Mutating a minibinder against the E. coli glycine cleavage system H protein

Our target was the glycine cleavage system H protein of Escherichia coli: MSNVPAELKYSKEHEWLRKEADGTYTVGITEHAQELLGDMVFVDLPEVGATVSAGDDCAVAESVKAASDIYAPVSGEIVAVNDALSDSPELVNSEPYAGGWIFKIKASDESELESLLDATAYEALLEDE

We started from this 66-residue minibinder: SERERIKKRLFKRFLKAQRRKYKAFKKYLRKKFPGKGHKGKRKAERKAFRKAFRKELKALLALLAQ

The two are predicted to dock like this:
């Protein structure tokens, strides 16, 4: 069973979202997602300052096996990206919830968080798959 | 085996070179296609780079499998 931290929110597309003390949200892909993709060779990061809508493809994870779009879980402005992934994409595999974070977003519509799954709901989704 | 170690090193060198090339390419795109009005163009160019990278990666993996 993949690790699913209790404090995060999740999308059905296997992104996670963490609310930070400054009110921004950190986004990455789950332990389950990185297991499905395999060894990461390249991450295409969004541009800082870009505005995105919930469900927009805003980054790409390239593994040895495949490329997968990473979707914005909520609408907002990209305020930071994890530049370490430019040289060390394997952090997505080894530390998906820590050093493997992908971008930070300043949400423009906080009500969109209501559409995301809590950890229990995400675990239920993984068990059905 | 020493042959497998050499192959792993060549693969890592390829990835490192591609990542450096991509960083330079992103800088080039921001200068050539500046501002929010070119966001779509820059995204399309990055996608084209990724497609070429994937093609080269597949060719290298096939060569190393020989």
């Amino acid at each position: 069973m993949s690790n699913v931290p209790a404090e995060l929110k999740y999308s059905k597309e296997h992104e996670w979202l963490r609310k930070e003390a400054d009110g921004t949200y950190t986004v990455g892909i789950t332990e389950h997602a990185q297991e499905l993709l395999g060894d990461m060779v390249f991450v295409d990061l969004p541009e800082v300052g870009a505005t995105v809508s919930a469900g927009d493809d805003c980054a790409v994870a390239e593994s040895v096996k495949a490329a997968s779009d990473i979707y914005a879980p909520v609408s907002g402005e990209i305020v930071a990206v994890n530049d370490a992934l430019s040289d060390s994409p394997e952090l997505v595999n080894s530390e998906p919830y820590a050093g493997g974070w992908i971008f930070k977003i300043k949400a423009s519509d906080e009500s969109e968080l209501e559409s995301l799954l809590d950890a229990t709901a995400y675990e239920a989704l993984l068990e059905d798959e | 085996s020493e042959r497998e170690r050499i192959k792993k090193r060549l693969f890592k060198r390829f990835l490192k070179a591609q990542r450096r090339k991509y960083k330079a390419f992103k800088k080039y795109l921001r200068k050539k296609f500046p501002g929010k009005g070119h966001k779509g163009k820059r995204k399309a160019e990055r996608k084209a780079f990724r497609k070429a990278f994937r093609k080269e990666l597949k060719a290298l993996l096939a060569l190393l499998a020989q």

The site combined a hydrophobic patch, the target's V41 and F42, with acidic groups at its D44, E47, D57, E62 and D87. The binder met it with L15, R19, Y22 and K23 from its first helix, and K39, R42, K43, R46, R50, F53 and R54 from its second. From here on, residues belong to the binder unless I assign them to the target. Every structure and outcome I describe was computed, and none was measured.

1. The Y22F/K27A mutant's affinity probably rose above that of the starting design. In the first helix, F22 still lay against the target's F42 and D44, though without tyrosine's hydrogen bond to the aspartate, so the hydroxyl seemed dispensable. Position 27 had no lasting contact before or after, and K23 and R50 each lost a salt bridge. These contacts did not explain the gain, but the double mutant became the current lead.

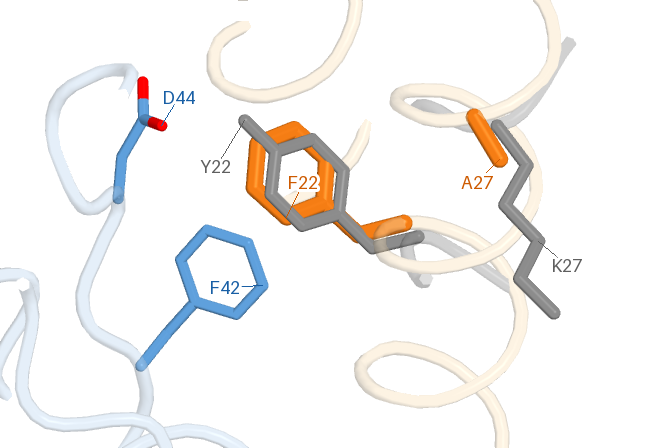
Y22F/K27A beside target F42 and D44, with old side chains gray, new ones orange and target residues blue. In every panel, a dashed line is a polar contact in that particular model; the text counts only contacts that most of the models share.

2. The way I saw it, R46H was a predicted loss for binding. In the second helix, R46 had formed salt bridges with the target's D44 and E47, whereas histidine only touched and hydrogen-bonded to the aspartate. A shorter, mostly neutral side chain presumably could not serve both acids, and the current lead stood.

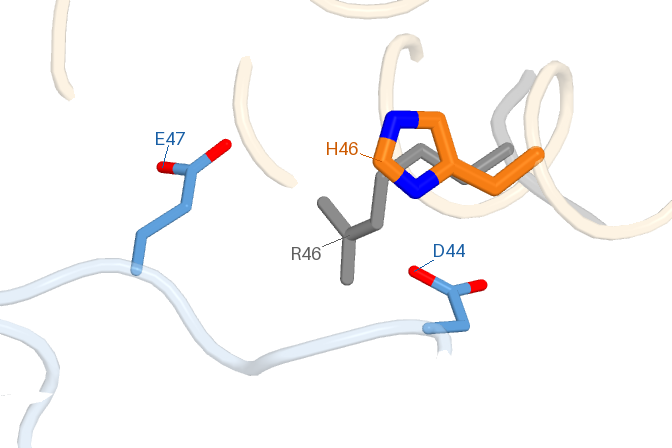
R46H with target D44 and E47.

3. Against the current lead, K23H was predicted to leave us a far poorer binder. No reliable pose emerged. K23 had paired with the target's D87 at the start but had no stable contact in the current lead, so the contacts did not account for so large a drop.

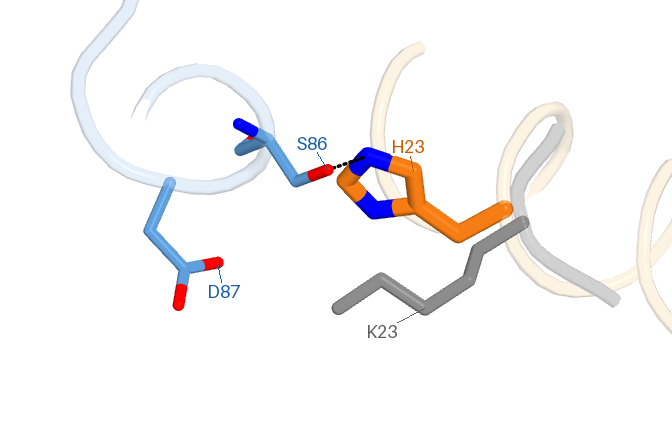
K23H near target S86 and D87.

4. For the R9E/R19I/A48K/L60V mutant, binding probably deteriorated sharply. Of these positions, only 19, in the first helix, engaged the target. Isoleucine still rested on the target's P89 but lost arginine's hydrogen bond to the backbone of target V41, a bond that a hydrocarbon side chain cannot make. That was a plausible cause, though the other mutations may have contributed.

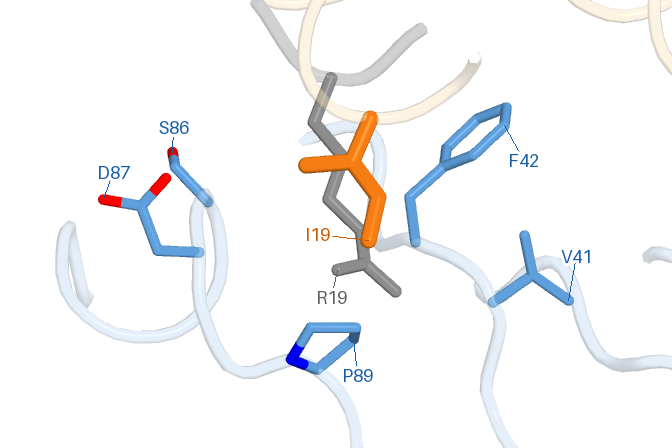
R19I among target V41, F42, S86, D87 and P89.

5. The modeled interaction between the target and the F11V/L15W/F49W/R54L mutant suffered badly. Previously, L15 had sat on the target's V41 and F49 on its F42, F11 had grazed the site, and R54 had paired with its E62. The mutant could not be placed with confidence, so I could only suspect crowding by the tryptophans or the loss of arginine's polar contacts.

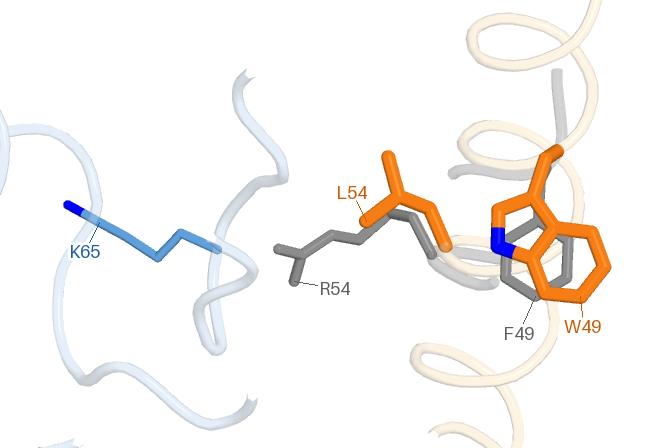
R54L and F49W with target K65, the old binder laid onto the new pose.

6. Next we modeled F22R, and it appeared to impair binding severely. Arginine still touched the target's F42 but left its D44 for a salt bridge with its E62. Meanwhile, R19 lost its hold on target V41 and P89, and R42 its salt bridge to target E47. I inferred that an aromatic ring here helped seat the binder in a way the new charge pair could not.

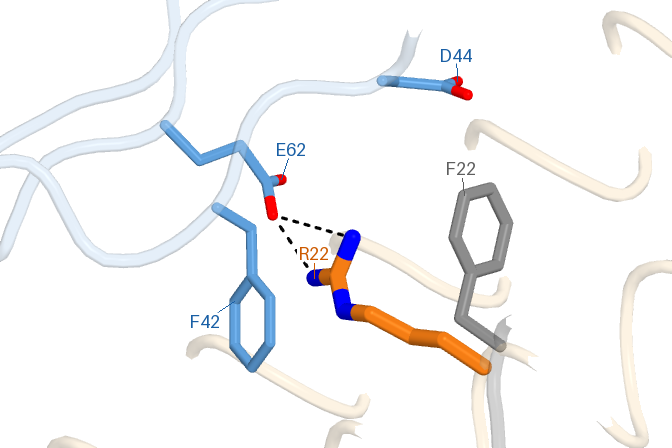
F22R with target F42, D44 and E62.

7. The R54Q mutant's affinity probably sank below that of the current lead. From the second helix, R54 had made a salt bridge to the target's E62 and hydrogen bonds to its backbone at S63, V64 and A66. Glutamine reached only the glutamate, touching it and forming a hydrogen bond. Arginine's length, charge and multiple donors seemed better suited to this spot.

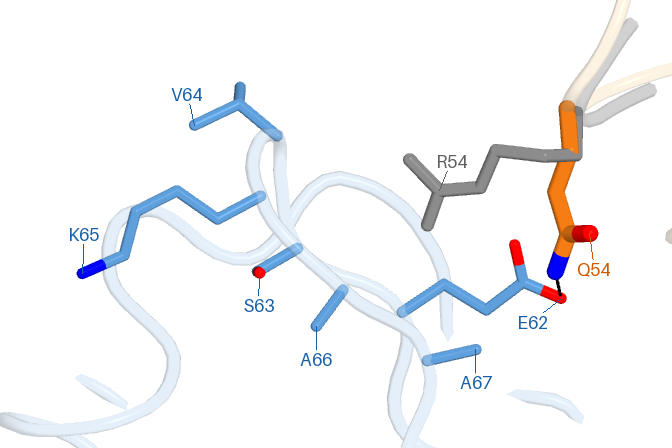
R54Q beside the target stretch from E62 to A67.

8. As I read the prediction, K39I was a gain for binding. Near the start of the second helix, a hydrogen bond to the backbone of target T51 gave way to packing against target A50, whose methyl group plausibly suited a nonpolar partner. The salt bridges from K23 to target D87 and from R50 to target E62 also returned. This mutant became the current lead.

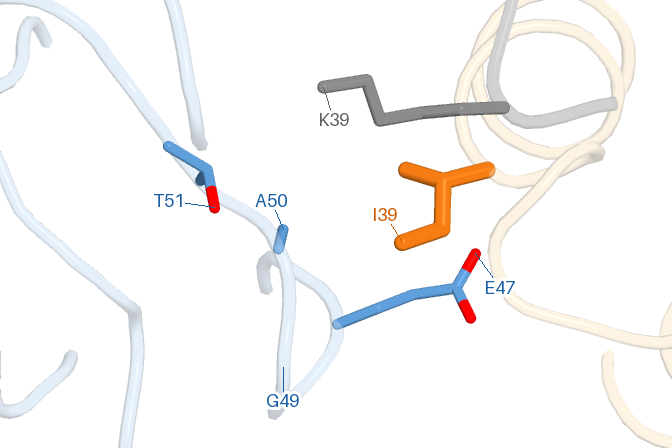
K39I with target E47, G49, A50 and T51.

9. Against the current lead, H38G/A48K was predicted to leave binding about the same. Neither position 38 in the loop nor 48 in the second helix held the target, before or after. R50 lost contacts with target F42 and E62 at no evident cost. The mutations were not kept.

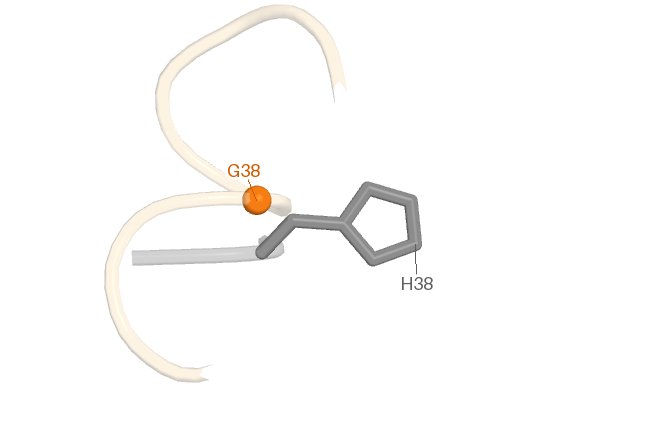
H38G, with no target residue close enough to draw.

10. For the K8R/R30K/K58E/L63F mutant, binding probably improved slightly. In the first helix, R30 had formed a salt bridge with the target's E47, which K30 merely brushed. The other positions made no sustained contact, so the interface offered no explanation for this small gain. All four mutations were carried into the current lead.

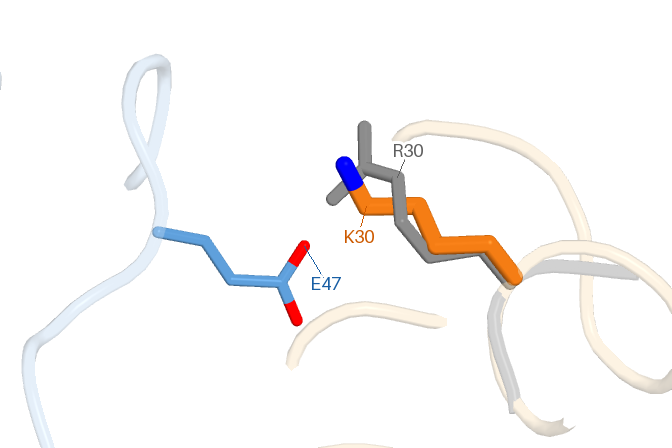
R30K beside target E47.

11. The predicted interaction between the target and the R19Y mutant was essentially unaffected. Tyrosine preserved the hydrogen bond to the backbone of target V41 and spread across target V41, F42, D87 and P89, while F22 and K23 each gave up a contact. A positive charge at 19 therefore seemed optional, though the current lead retained arginine.

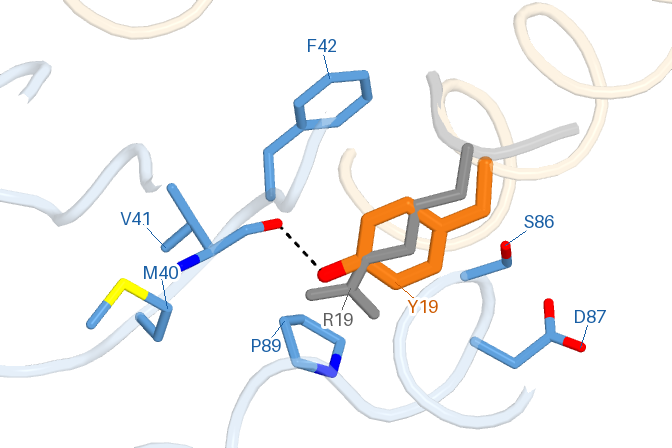
R19Y among target M40, V41, F42, S86, D87 and P89.

12. Here we modeled F11W/L15I/K43Y/R50Y, and it appeared to weaken binding greatly. W11 and I15 reached the target's V64, and both tyrosines found packing and hydrogen bonds. However, the salt bridges from K43 to target D57 and from R50 to target D44 and E62 vanished, and the binder shifted, pulling I39 off target A50. The new packing may have been a poor trade for charge pairing.

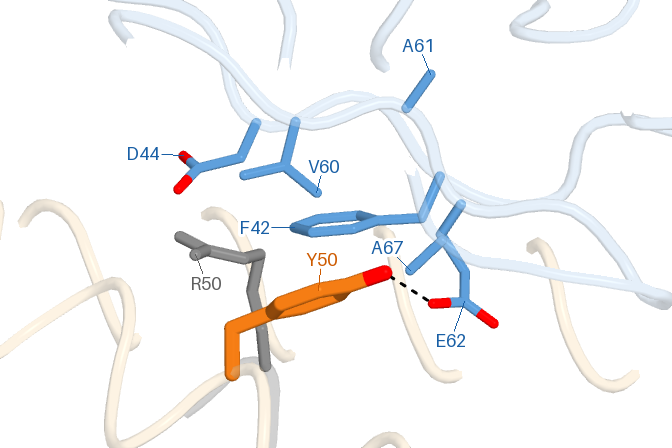
R50Y with target F42, D44, V60, A61, E62 and A67.

13. The R19I/K30E mutant's affinity probably fell below that of the current lead. I19 lost the hydrogen bond to target V41 and only skimmed target S86 and D87, while E30 put a negative charge near target E47. The missing bond, the repulsion or both could have been responsible.

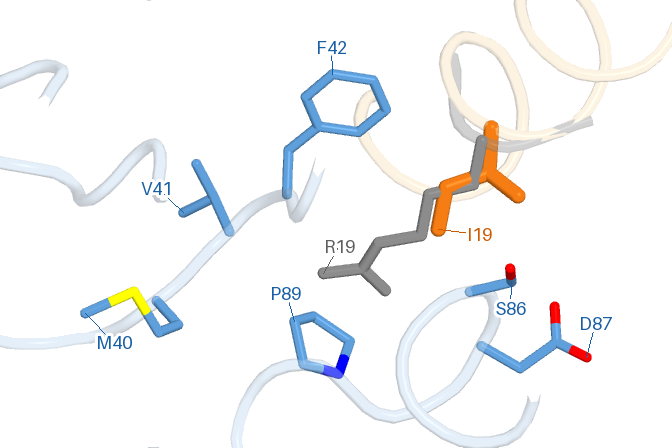
R19I with target M40, V41, F42, S86, D87 and P89.

14. To my eye, F11L/K16R/R19I/L60V was a loss for predicted binding. L11 gave up phenylalanine's faint touch on target V41 and V64, and I19 replaced the backbone hydrogen bond with glancing contacts. Positions 16 and 60 had no regular partner, so I suspected position 19 most, without being able to isolate it.

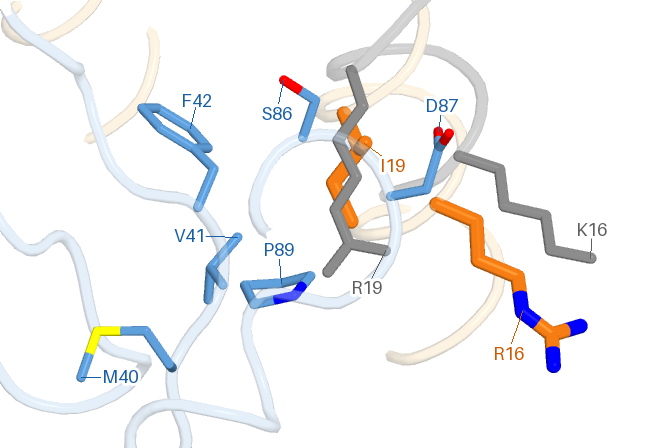
R19I and K16R with target M40, V41, F42, S86, D87 and P89.

15. Against the current lead, I39A/R42P/R46H/R50Y was predicted to give a much poorer binder. It removed the isoleucine resting on target A50 and the arginines paired with target D44, E47 and E62. Proline may also have disrupted the second helix. With no trustworthy pose, I could not separate these effects.

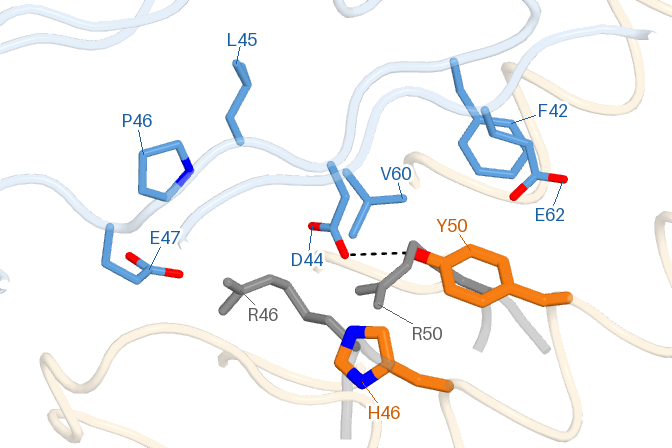
R50Y and R46H with target residues including F42, D44, E47, V60 and E62.

16. For the K12R mutant, binding probably persisted unchanged. This first-helix swap conserved the charge, and neither side chain settled on the target. New contacts from F11 to target V41 and from K36 to target G49 brought no clear benefit, and the current lead stayed.

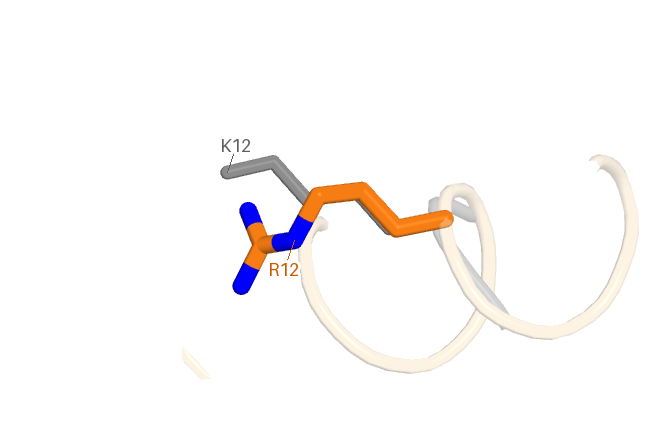
K12R, with no target residue within drawing distance.

17. The computed interaction between the target and the F11L/K12R/R13A/R19I mutant suffered heavily. I19 leaned on target V41 without hydrogen-bonding to it, which suggested that packing alone was no substitute. L11, R12 and A13 had no persistent contacts. Why this drop was larger than that of mutant 14 was unclear from the interface.

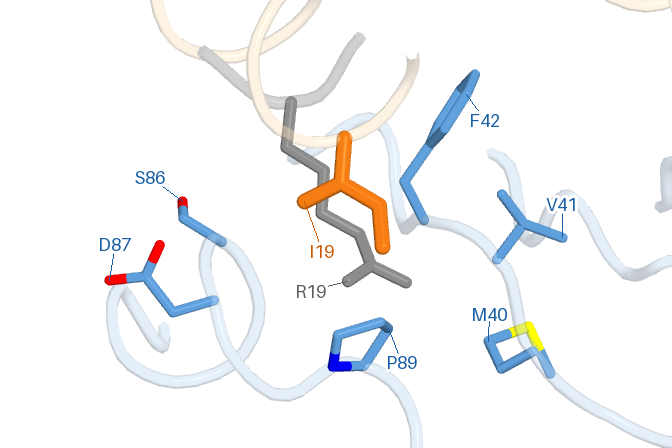
R19I shown against target M40, V41, F42, S86, D87 and P89.

18. In this case we modeled R19T/K36N/R42K/R54Q, and it appeared to impair binding. T19 kept the hydrogen bond to target V41, but K42 and Q54 lacked the salt bridges to target E47 and E62, and N36 in the loop lost a light touch on target G49. The binder also moved, taking L15 off target V41. Preserving the bond at 19 was apparently not enough.

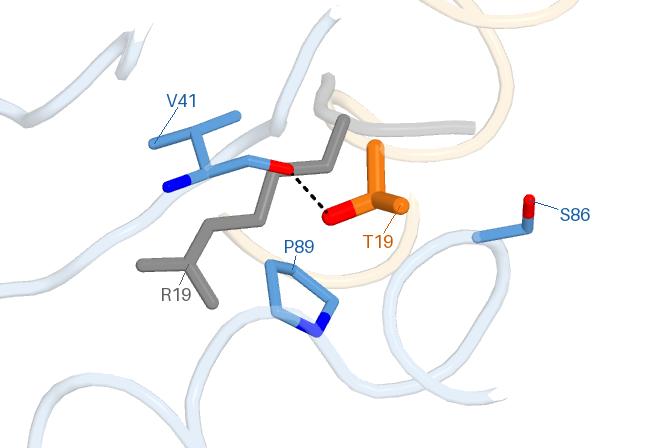
R19T with target V41, S86 and P89, the old binder laid onto the new pose.

19. The R13A/R19I/K30L/K31R mutant's affinity probably dropped below that of the current lead. L30 grazed target E47 much as lysine had, and positions 13 and 31 remained without firm contacts. The clearest change, and my likeliest explanation, was again that I19 lost the hydrogen bond to target V41, along with the packing on target P89.

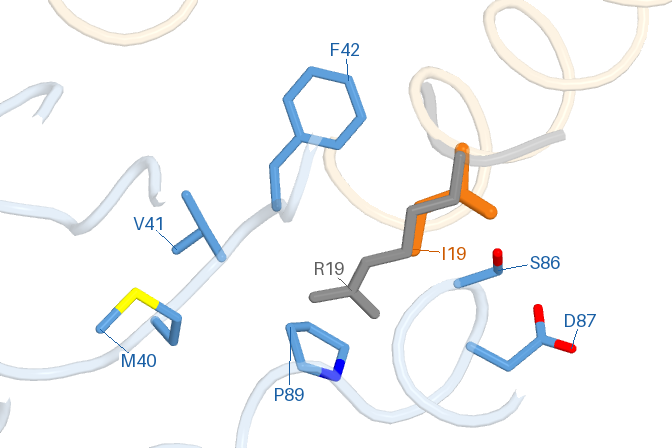
R19I alongside target M40, V41, F42, S86, D87 and P89.

The best design overall was mutant 10, which carried K8R/Y22F/K27A/R30K/K39I/K58E/L63F. It was predicted to bind far better than the start, with a confidently modeled interface. Its sequence was: SERERIKRRLFKRFLKAQRRKFKAFKAYLKKKFPGKGHIGKRKAERKAFRKAFRKELEALLAFLAQ

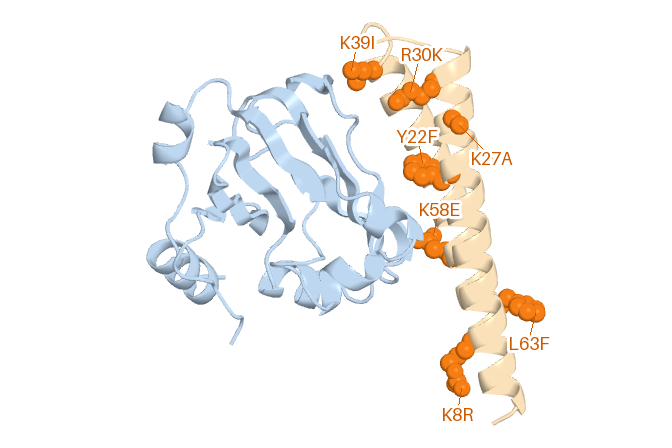
The final complex, with the target pale blue, the binder pale orange and side chains that differ from the start as orange spheres.

So what did this target want? The predictions favored nonpolar cover for the target's V41 and F42, supplied by L15, F22, F49 and F53, and an isoleucine at 39 against the target's A50. Around that, they favored long, positive side chains facing the acids: K23 for target D87, K43 for target D57, and R42, R46, R50 and R54 for target E47, D44 and E62. Single mutations supported this at 23, 46 and 54, while the evidence at 42, 43 and 50 came only from combinations. At 19, arginine and tyrosine served about equally, both hydrogen-bonding to the backbone of target V41.

The predictions argued against arginine at 22, histidine at 23 or 46, glutamine at 54, and stripping several salt bridges from the second helix at once. They also disfavored every mutant with isoleucine at 19, although that mutation was never tried alone.